# Nanobody design against a Mangrovicoccus gene transfer agent family protein

Target sequence: MLGVLLKTLDGAEEYRLRFTTNAMVAFEEETGTTVLSVVKVFDKGNEAEIRFATVRMLAWACLLDGRPGITQVEAGEVIDACGGVARVMPAIGEAIRAAFPEEPGGKTRGNGRRAGKKPASTGAA

Starting nanobody, numbered sequentially along the chain: QVQLVESGGGLVQAGGSLRLSCAASRSISSINPMGWYRQAPGKQRELVADILGDSSINYADSVKGRFTIARDNAKNTAYLQMNSLKPEDTAVYYCNAYRRFSTEPALWGQGTQVTVSS

This is the structural model for those sequences.
Amino acid sequence: MLGVLLKTLDGAEEYRLRFTTNAMVAFEEETGTTVLSVVKVFDKGNEAEIRFATVRMLAWACLLDGRPGITQVEAGEVIDACGGVARVMPAIGEAIRAAFPEEPGGKTRGNGRRAGKKPASTGAA
Amino acid sequence: QVQLVESGGGLVQAGGSLRLSCAASRSISSINPMGWYRQAPGKQRELVADILGDSSINYADSVKGRFTIARDNAKNTAYLQMNSLKPEDTAVYYCNAYRRFSTEPALWGQGTQVTVSS
């Protein structure tokens, strides 16, 4: 899996967001919970339950493959350089979905897309 | 189904201006971000500008001072005013919107071509 590319606002750097097995284990060891459990909390839409520390931890974990040894504080700096938590969250979501492919023959998450509309082909969304 | 409909693209000479519009087919909460990305042939899609729900605005450094993003929440529409256009701005421009602080996929428009001739 190649991961999701996230570019800084100044265009100077590009980060690969990827949830490897080791990234998921690192997240679990640091937080005591799983990536998918956290996703369920975020996607419920109750913003009072969203902790920016958890978002930073997700970013940290998915940066480890491309930047071994990155610290949690440095991951926060990456979030800021890329435009902040709200912008980075969809890219993290894309990286998570890439690590957990759809079931064979199963449904996509949420709504389907009709013929004639195409999402962008590559890059972070 | 919520759809994003883009308009305002086209061909323009360098130094010229264009204004892109992105209208949502249904109400989008004012707290949820709307924004613009672009993709040139053979390149990765990149952020151009967005407005976050807390009124924060981001611009890619390559467009600061030339592009202005605005949002009309009553019309569920985002605008991108593009001034002092350069050939390097040639790309397909995509609008997006998403629920803030969510990992769910963003909604994307179909894209509108902007071509800047020298």
């Amino acid at each position: 899996m190649l991961g999701v590319l996230l570019k800084t606002l100044d265009g100077a750097e590009e980060y690969r967001l990827r949830f490897t097995t080791n990234a998921m284990v690192a997240f679990e060891e640091e937080t005591g919970t799983t990536v998918l459990s956290v996703v369920k909390v975020f996607d419920k839409g109750n913003e009072a339950e969203i902790r920016f520390a958890t978002v930073r931890m997700l970013a940290w974990a998915c940066l480890l493959d491309g930047r071994p040894g990155i610290t949690q504080v440095e991951a926060g700096e990456v979030i800021d350089a890329c435009g902040g938590v709200a912008r980075v969250m969809p890219a993290i979501g894309e990286a998570i979905r890439a690590a957990f492919p759809e079931e064979p023959g199963g449904k996509t998450r949420g709504n389907g897309r009709r013929a004639g509309k195409k999402p962008a082909s590559t890059g972070a969304a | 189904q919520v759809q994003l409909v883009e308009s305002g693209g086209g061909l323009v000479q360098a130094g010229g201006s264009l204004r892109l519009s992105c209208a949502a087919s249904r109400s989008i909460s004012s707290i949820n971000p709307m924004g613009w990305y672009r993709q040139a042939p053979g390149k990765q899609r990149e952020l151009v500008a967005d407005i976050l729900g807390d009124s924060s605005i981001n611009y890619a450094d390559s467009v600061k001072g030339r592009f202005t993003i605005a949002r009309d929440n009553a019309k569920n529409t985002a605008y991108l005013q593009m001034n002092s256009l350069k050939p390097e701005d040639t790309a397909v421009y995509y609008c997006n919107a998403y629920r803030r602080f969510s990992t769910e996929p963003a909604l994307w428009g179909q894209g509108t071509q902007v071509t800047v001739s020298s």

All structures and binding effects here are predictions from scoring modelled interfaces, not measurements.

## 1. T103→G

The T103→G mutant scored far below the starting design, with no reliable binding pose. In CDR3, T103 had hydrogen-bonded to target D43 through its side chain and to target D43 and R97 through its backbone, while resting against G93. Glycine removed the hydroxyl and probably loosened the loop that positioned those backbone bonds.

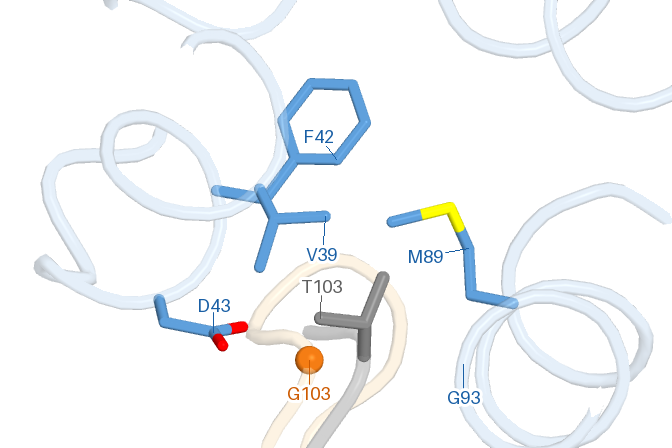
T103→G overlaid on the earlier pose near target F42, D43 and G93, with the old side chain gray, the new one orange and target residues blue. These views use one predicted model apiece and draw its polar contacts as dashes; only those that persist from model to model count as bonds in the text.

## 2. L52→H + Y98→R

With L52→H + Y98→R, the design fell far below the current lead, still the starting sequence, and could not be placed confidently. L52 in CDR2 had only grazed target G83, A86 and R87. Y98 in CDR3 had lain against target A86 and P90 and hydrogen-bonded to the A86 backbone. Arginine may have been unwelcome so near target R87, though either change could have been responsible.

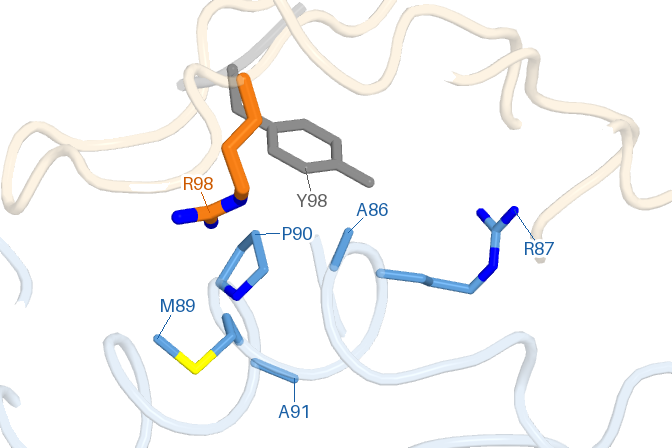
Y98→R overlaid on the earlier pose beside target A86, R87 and P90.

## 3. R100→L + T103→M

R100→L + T103→M scored far below the current lead and gave no dependable complex. Leucine could not reproduce the salt bridge from CDR3 residue R100 to target E47, and methionine lacked the hydroxyl that T103 had offered target D43. Both swapped a polar partner of an acidic residue for a hydrophobic one, a plausible cause of the drop.

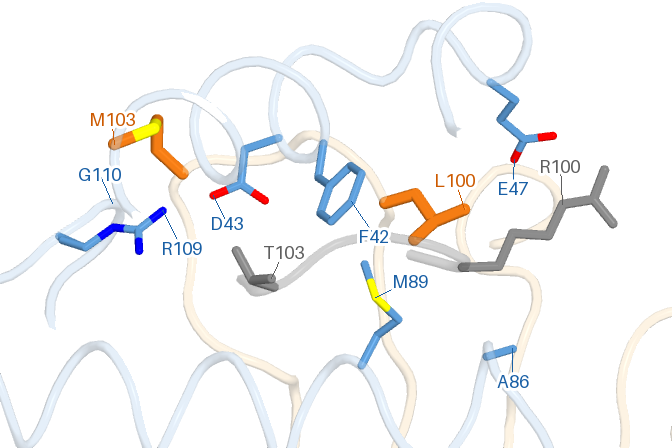
R100→L + T103→M overlaid on the earlier pose near target F42, D43 and E47.

## 4. D50→Q + Y59→R

The CDR2 pair D50→Q + Y59→R also landed far below the current lead, its pose uncertain. D50 had formed a salt bridge with target R87, whereas Y59 had merely brushed target L9. Neutralizing D50 seemed the likelier problem, but it was not tested alone.

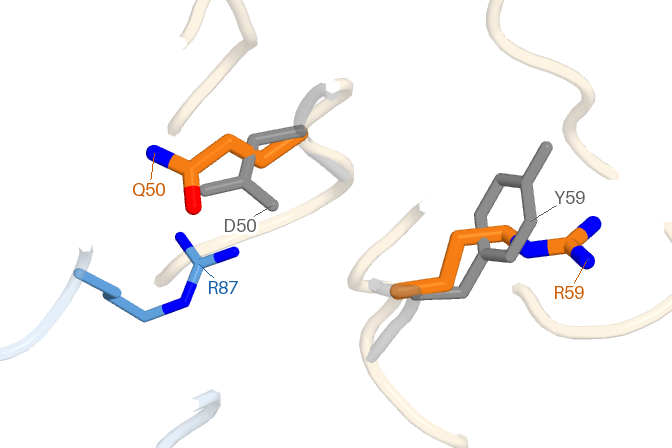
D50→Q + Y59→R overlaid on the earlier pose, with target R87.

## 5. A106→D

On its own, A106→D put the score far below the current lead and left the binding mode unresolved. This CDR3 alanine had made no consistent target contact, so no lost interaction explained the result. A charge at this spot may have disturbed the loop.

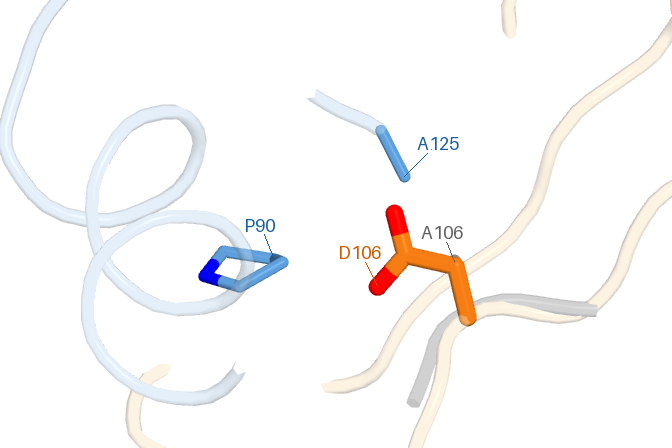
A106→D overlaid on the earlier pose near target P90.

## 6. R100→F

The R100→F mutant scored far below the current lead, again without a trustworthy pose. R100 had both lain against target E47 and paired with its charge. Phenylalanine offered bulk but no charge, like the leucine in mutant 3, which suggested that the salt bridge was what mattered.

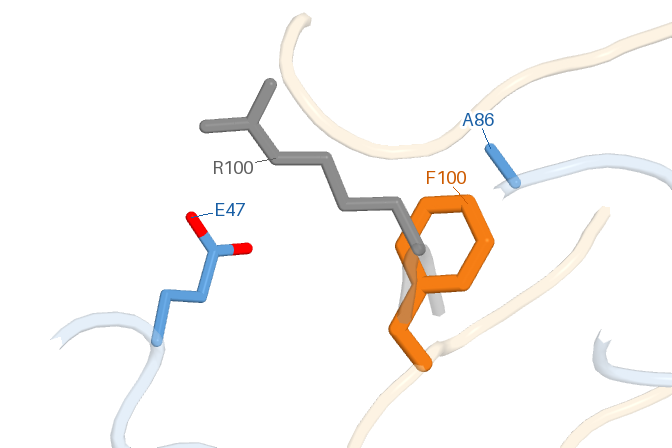
R100→F overlaid on the earlier pose beside target E47 and A86.

## 7. S102→K

S102→K came in far below the current lead, and the model found no convincing placement. S102 in CDR3 had hydrogen-bonded to target D43. Lysine could in principle have paired with that aspartate, but it may have been too long for the space serine occupied.

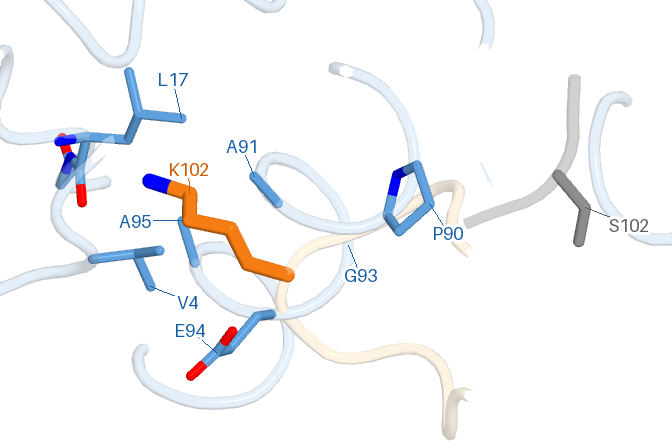
S102→K overlaid on the earlier pose near target P90, G93 and E94.

## 8. Y98→H + E104→R

Y98→H + E104→R scored above the current lead and replaced it. E104 in CDR3 had pressed a negative charge against target D43, and arginine turned that repulsion into a salt bridge. H98 gave up the tyrosine's contacts with target A86 and settled against M89 and P90.

The pose shifted, bringing binder T103 against target F42 instead of G93 and breaking the bond from binder S102 to target D43. The charge reversal offered the clearest explanation, but the two changes were not separated.

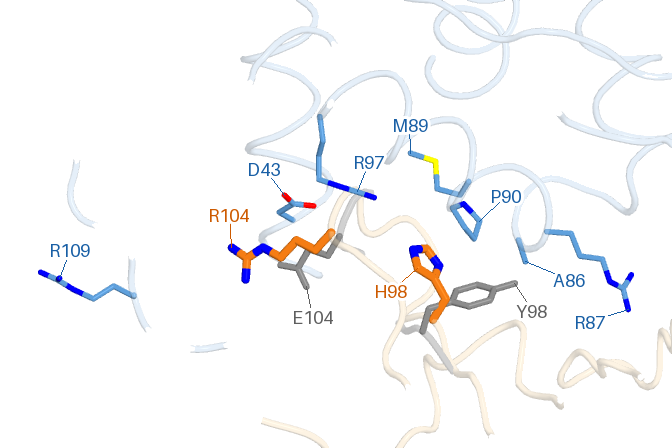
Y98→H + E104→R with target D43, A86, M89 and P90.

## 9. T103→I

T103→I scored below the current lead. Isoleucine kept the contacts with target V39 and F42 and the backbone bond to R97, and added packing against D43, G93 and I96. However, both hydrogen bonds to target D43 disappeared. As the pose moved, binder R99 also lost its bond to the D43 backbone, and H98 left target M89. Extra hydrophobic contact apparently could not replace threonine's polar bonds, in keeping with the glycine and methionine mutants.

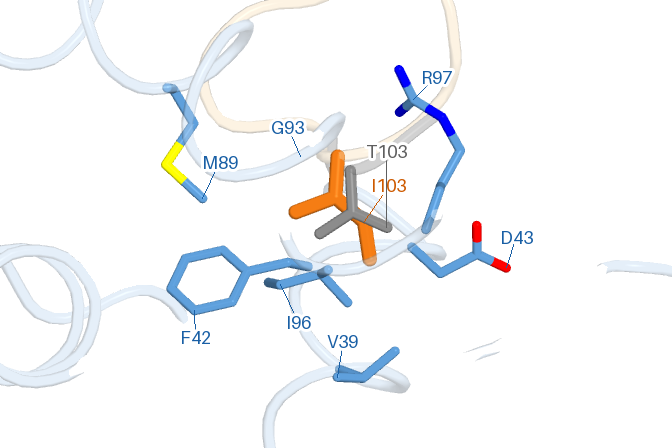
T103→I among target V39, F42, D43, G93, I96 and R97.

## 10. I57→T

The I57→T mutant scored about level with the current lead and was not kept. Either residue at this CDR2 position only skimmed target R87. Neighboring binder S56 lost a hydrogen bond to R87 at no evident cost.

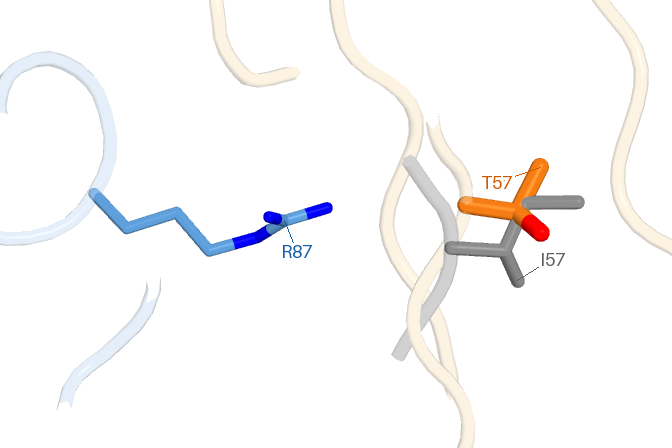
I57→T beside target R87.

## 11. N32→S + I57→T

Together, N32→S + I57→T scored above the current lead, and both were carried forward. Position 32 in CDR1 only grazed target A86 before and after, as position 57 did target R87. The pose shifted, however: binder S102 regained its bond to target D43, and R104 made a backbone hydrogen bond to target R97. The contacts from binder S56, H98 and T103 to target R87, M89 and V39, respectively, were lost.

Because I57→T alone had been neutral, the gain probably came from N32→S or from the pairing. The smaller serine may have let CDR3 seat differently.

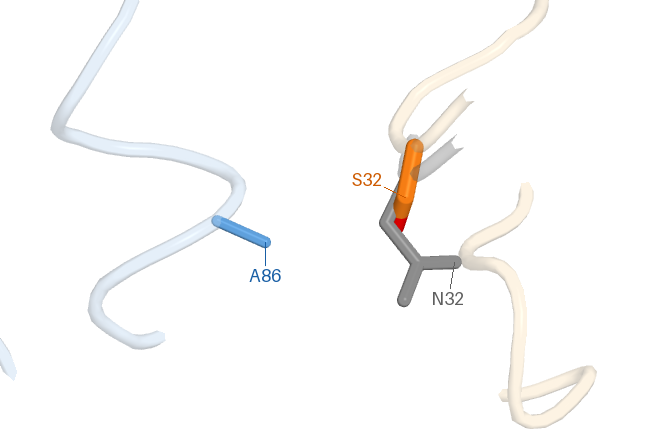
N32→S beside target A86.

## 12. A106→S

A106→S lifted the score above the current lead, and this mutant took over. Serine lightly touched target P90, where alanine had made no lasting contact. Binder F101 gained packing against target A86 and T103 against V39, while binder L52 left A86. The benefit was probably indirect: a small, neutral hydroxyl may have adjusted CDR3 in a way that the charged aspartate of mutant 5 could not.

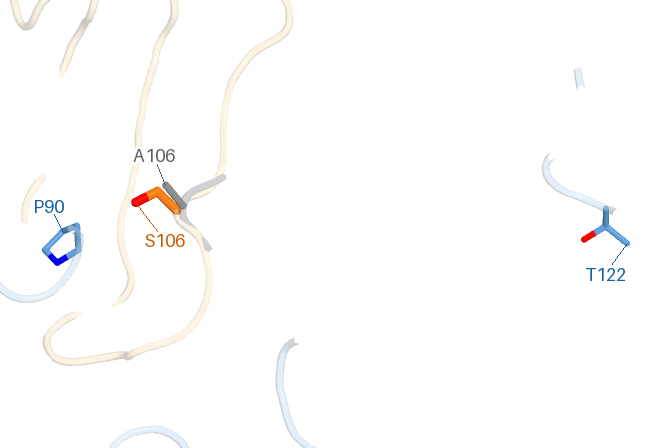
A106→S near target P90.

## 13. F101→R + R104→M

F101→R + R104→M dropped far below the current lead and had no credible pose. F101 in CDR3 had nestled among target I50, F52, V85, A86 and E47, a mostly hydrophobic site that would be expected to resist a charge. Methionine at 104 meanwhile removed the salt bridge to target D43. Either loss could have been enough.

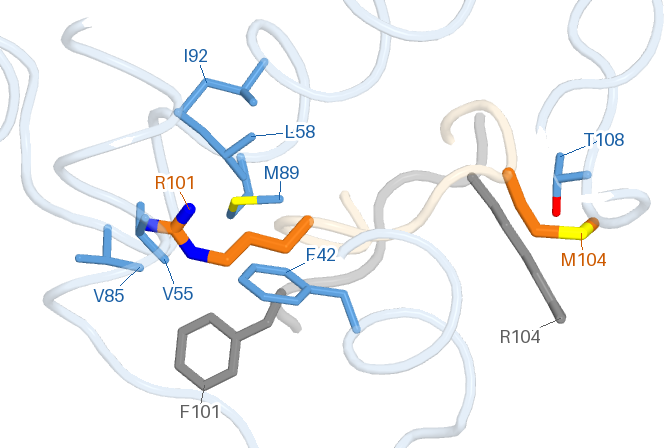
F101→R + R104→M overlaid on the earlier pose near target F42, V85 and M89.

## 14. T57→I + H98→Y

Restoring two starting residues with T57→I + H98→Y scored far below the current lead. I57 made no consistent contact, while Y98 spread across target A86, R87 and P90, where histidine had touched only P90. In the shifted pose, binder Y37 hydrogen-bonded to target R87 and T103 met G93. But binder D50 and L52 lost their packing against R87, and R99 lost its bond to the target D43 backbone.

Since position 57 had made little difference by itself, the larger ring at 98 was the likelier cause, perhaps by prying apart neighboring contacts.

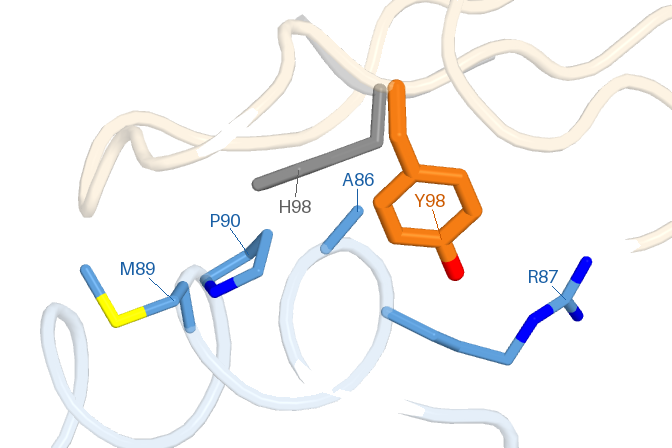
H98→Y against target A86, R87 and P90.

## 15. S32→F + L52→E

The S32→F + L52→E mutant scored far below the current lead, with no well-defined complex. S32 had sat just within reach of target A86, and L52 had packed against target R87. Glutamate might have paired with that arginine, but it sacrificed the leucine's hydrophobic surface, and phenylalanine may have crowded position 32. Their separate effects remained unknown.

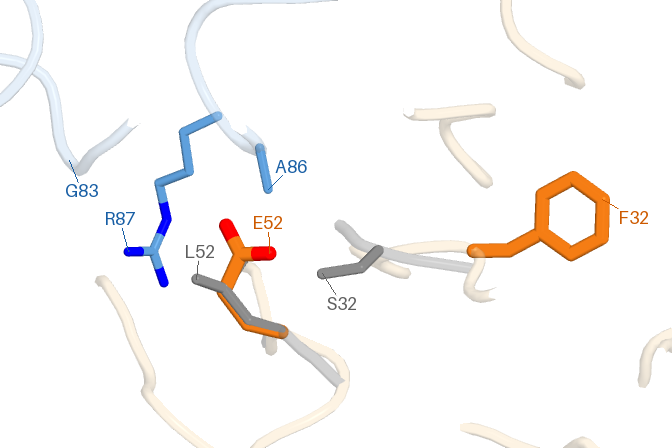
S32→F + L52→E overlaid on the earlier pose near target G83, A86 and R87.

## 16. T57→V

T57→V left the score essentially unchanged, so the current lead stayed. Valine, similar in shape but without the hydroxyl, grazed target R87 just as threonine had. That hydroxyl evidently contributed little.

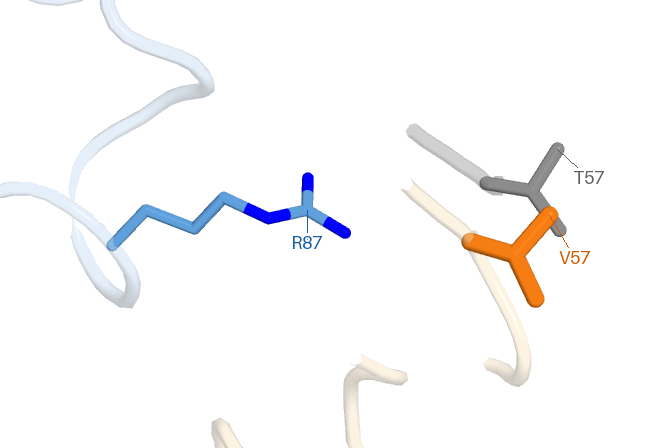
T57→V beside target R87.

## What the predictions favored

Mutant 12 was the best design overall, carrying N32→S + I57→T + Y98→H + E104→R + A106→S. It scored far above the start and had a confidently predicted interface.

Final sequence: QVQLVESGGGLVQAGGSLRLSCAASRSISSISPMGWYRQAPGKQRELVADILGDSSTNYADSVKGRFTIARDNAKNTAYLQMNSLKPEDTAVYYCNAHRRFSTRPSLWGQGTQVTVSS

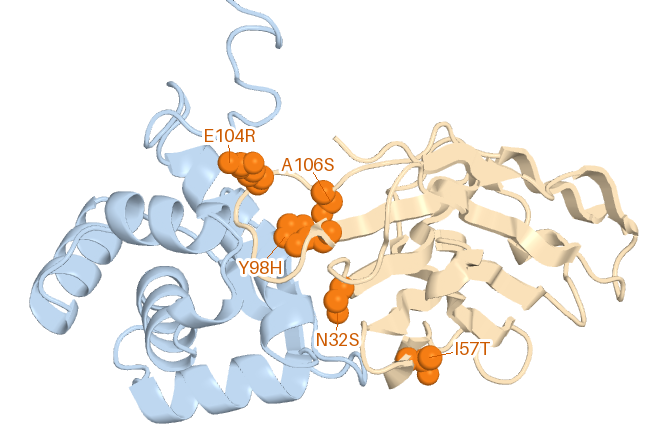
The final complex, with the target pale blue, the binder pale orange and side chains that differ from the start as orange spheres.

The predictions favored a CDR3 that matched the target's acidic residues. Binder R100 paired with target E47 and R104 with D43, while the small hydroxyl side chains of S102 and T103 hydrogen-bonded to D43 and R99 bonded to its backbone. Binder F101 supplied an aromatic ring for the hydrophobic site around target I50, F52, V85 and A86, and P105 rested against target R97. In CDR2, acidic D50 and hydrophobic L52 held target R87, although their roles, like that of F101, were probed only in double mutants.

At the margins, the better-scoring designs had compact side chains: serine at binder positions 32 and 106, and histidine rather than tyrosine at 98. Position 57 tolerated isoleucine, threonine or valine. The modelled results argued against hydrophobic replacements at 100 or 103, glycine at 103, lysine at 102 and aspartate at 106. With less certainty, they also disfavored an acid facing target D43, a charge at binder position 101 and bulk at 32 or 98.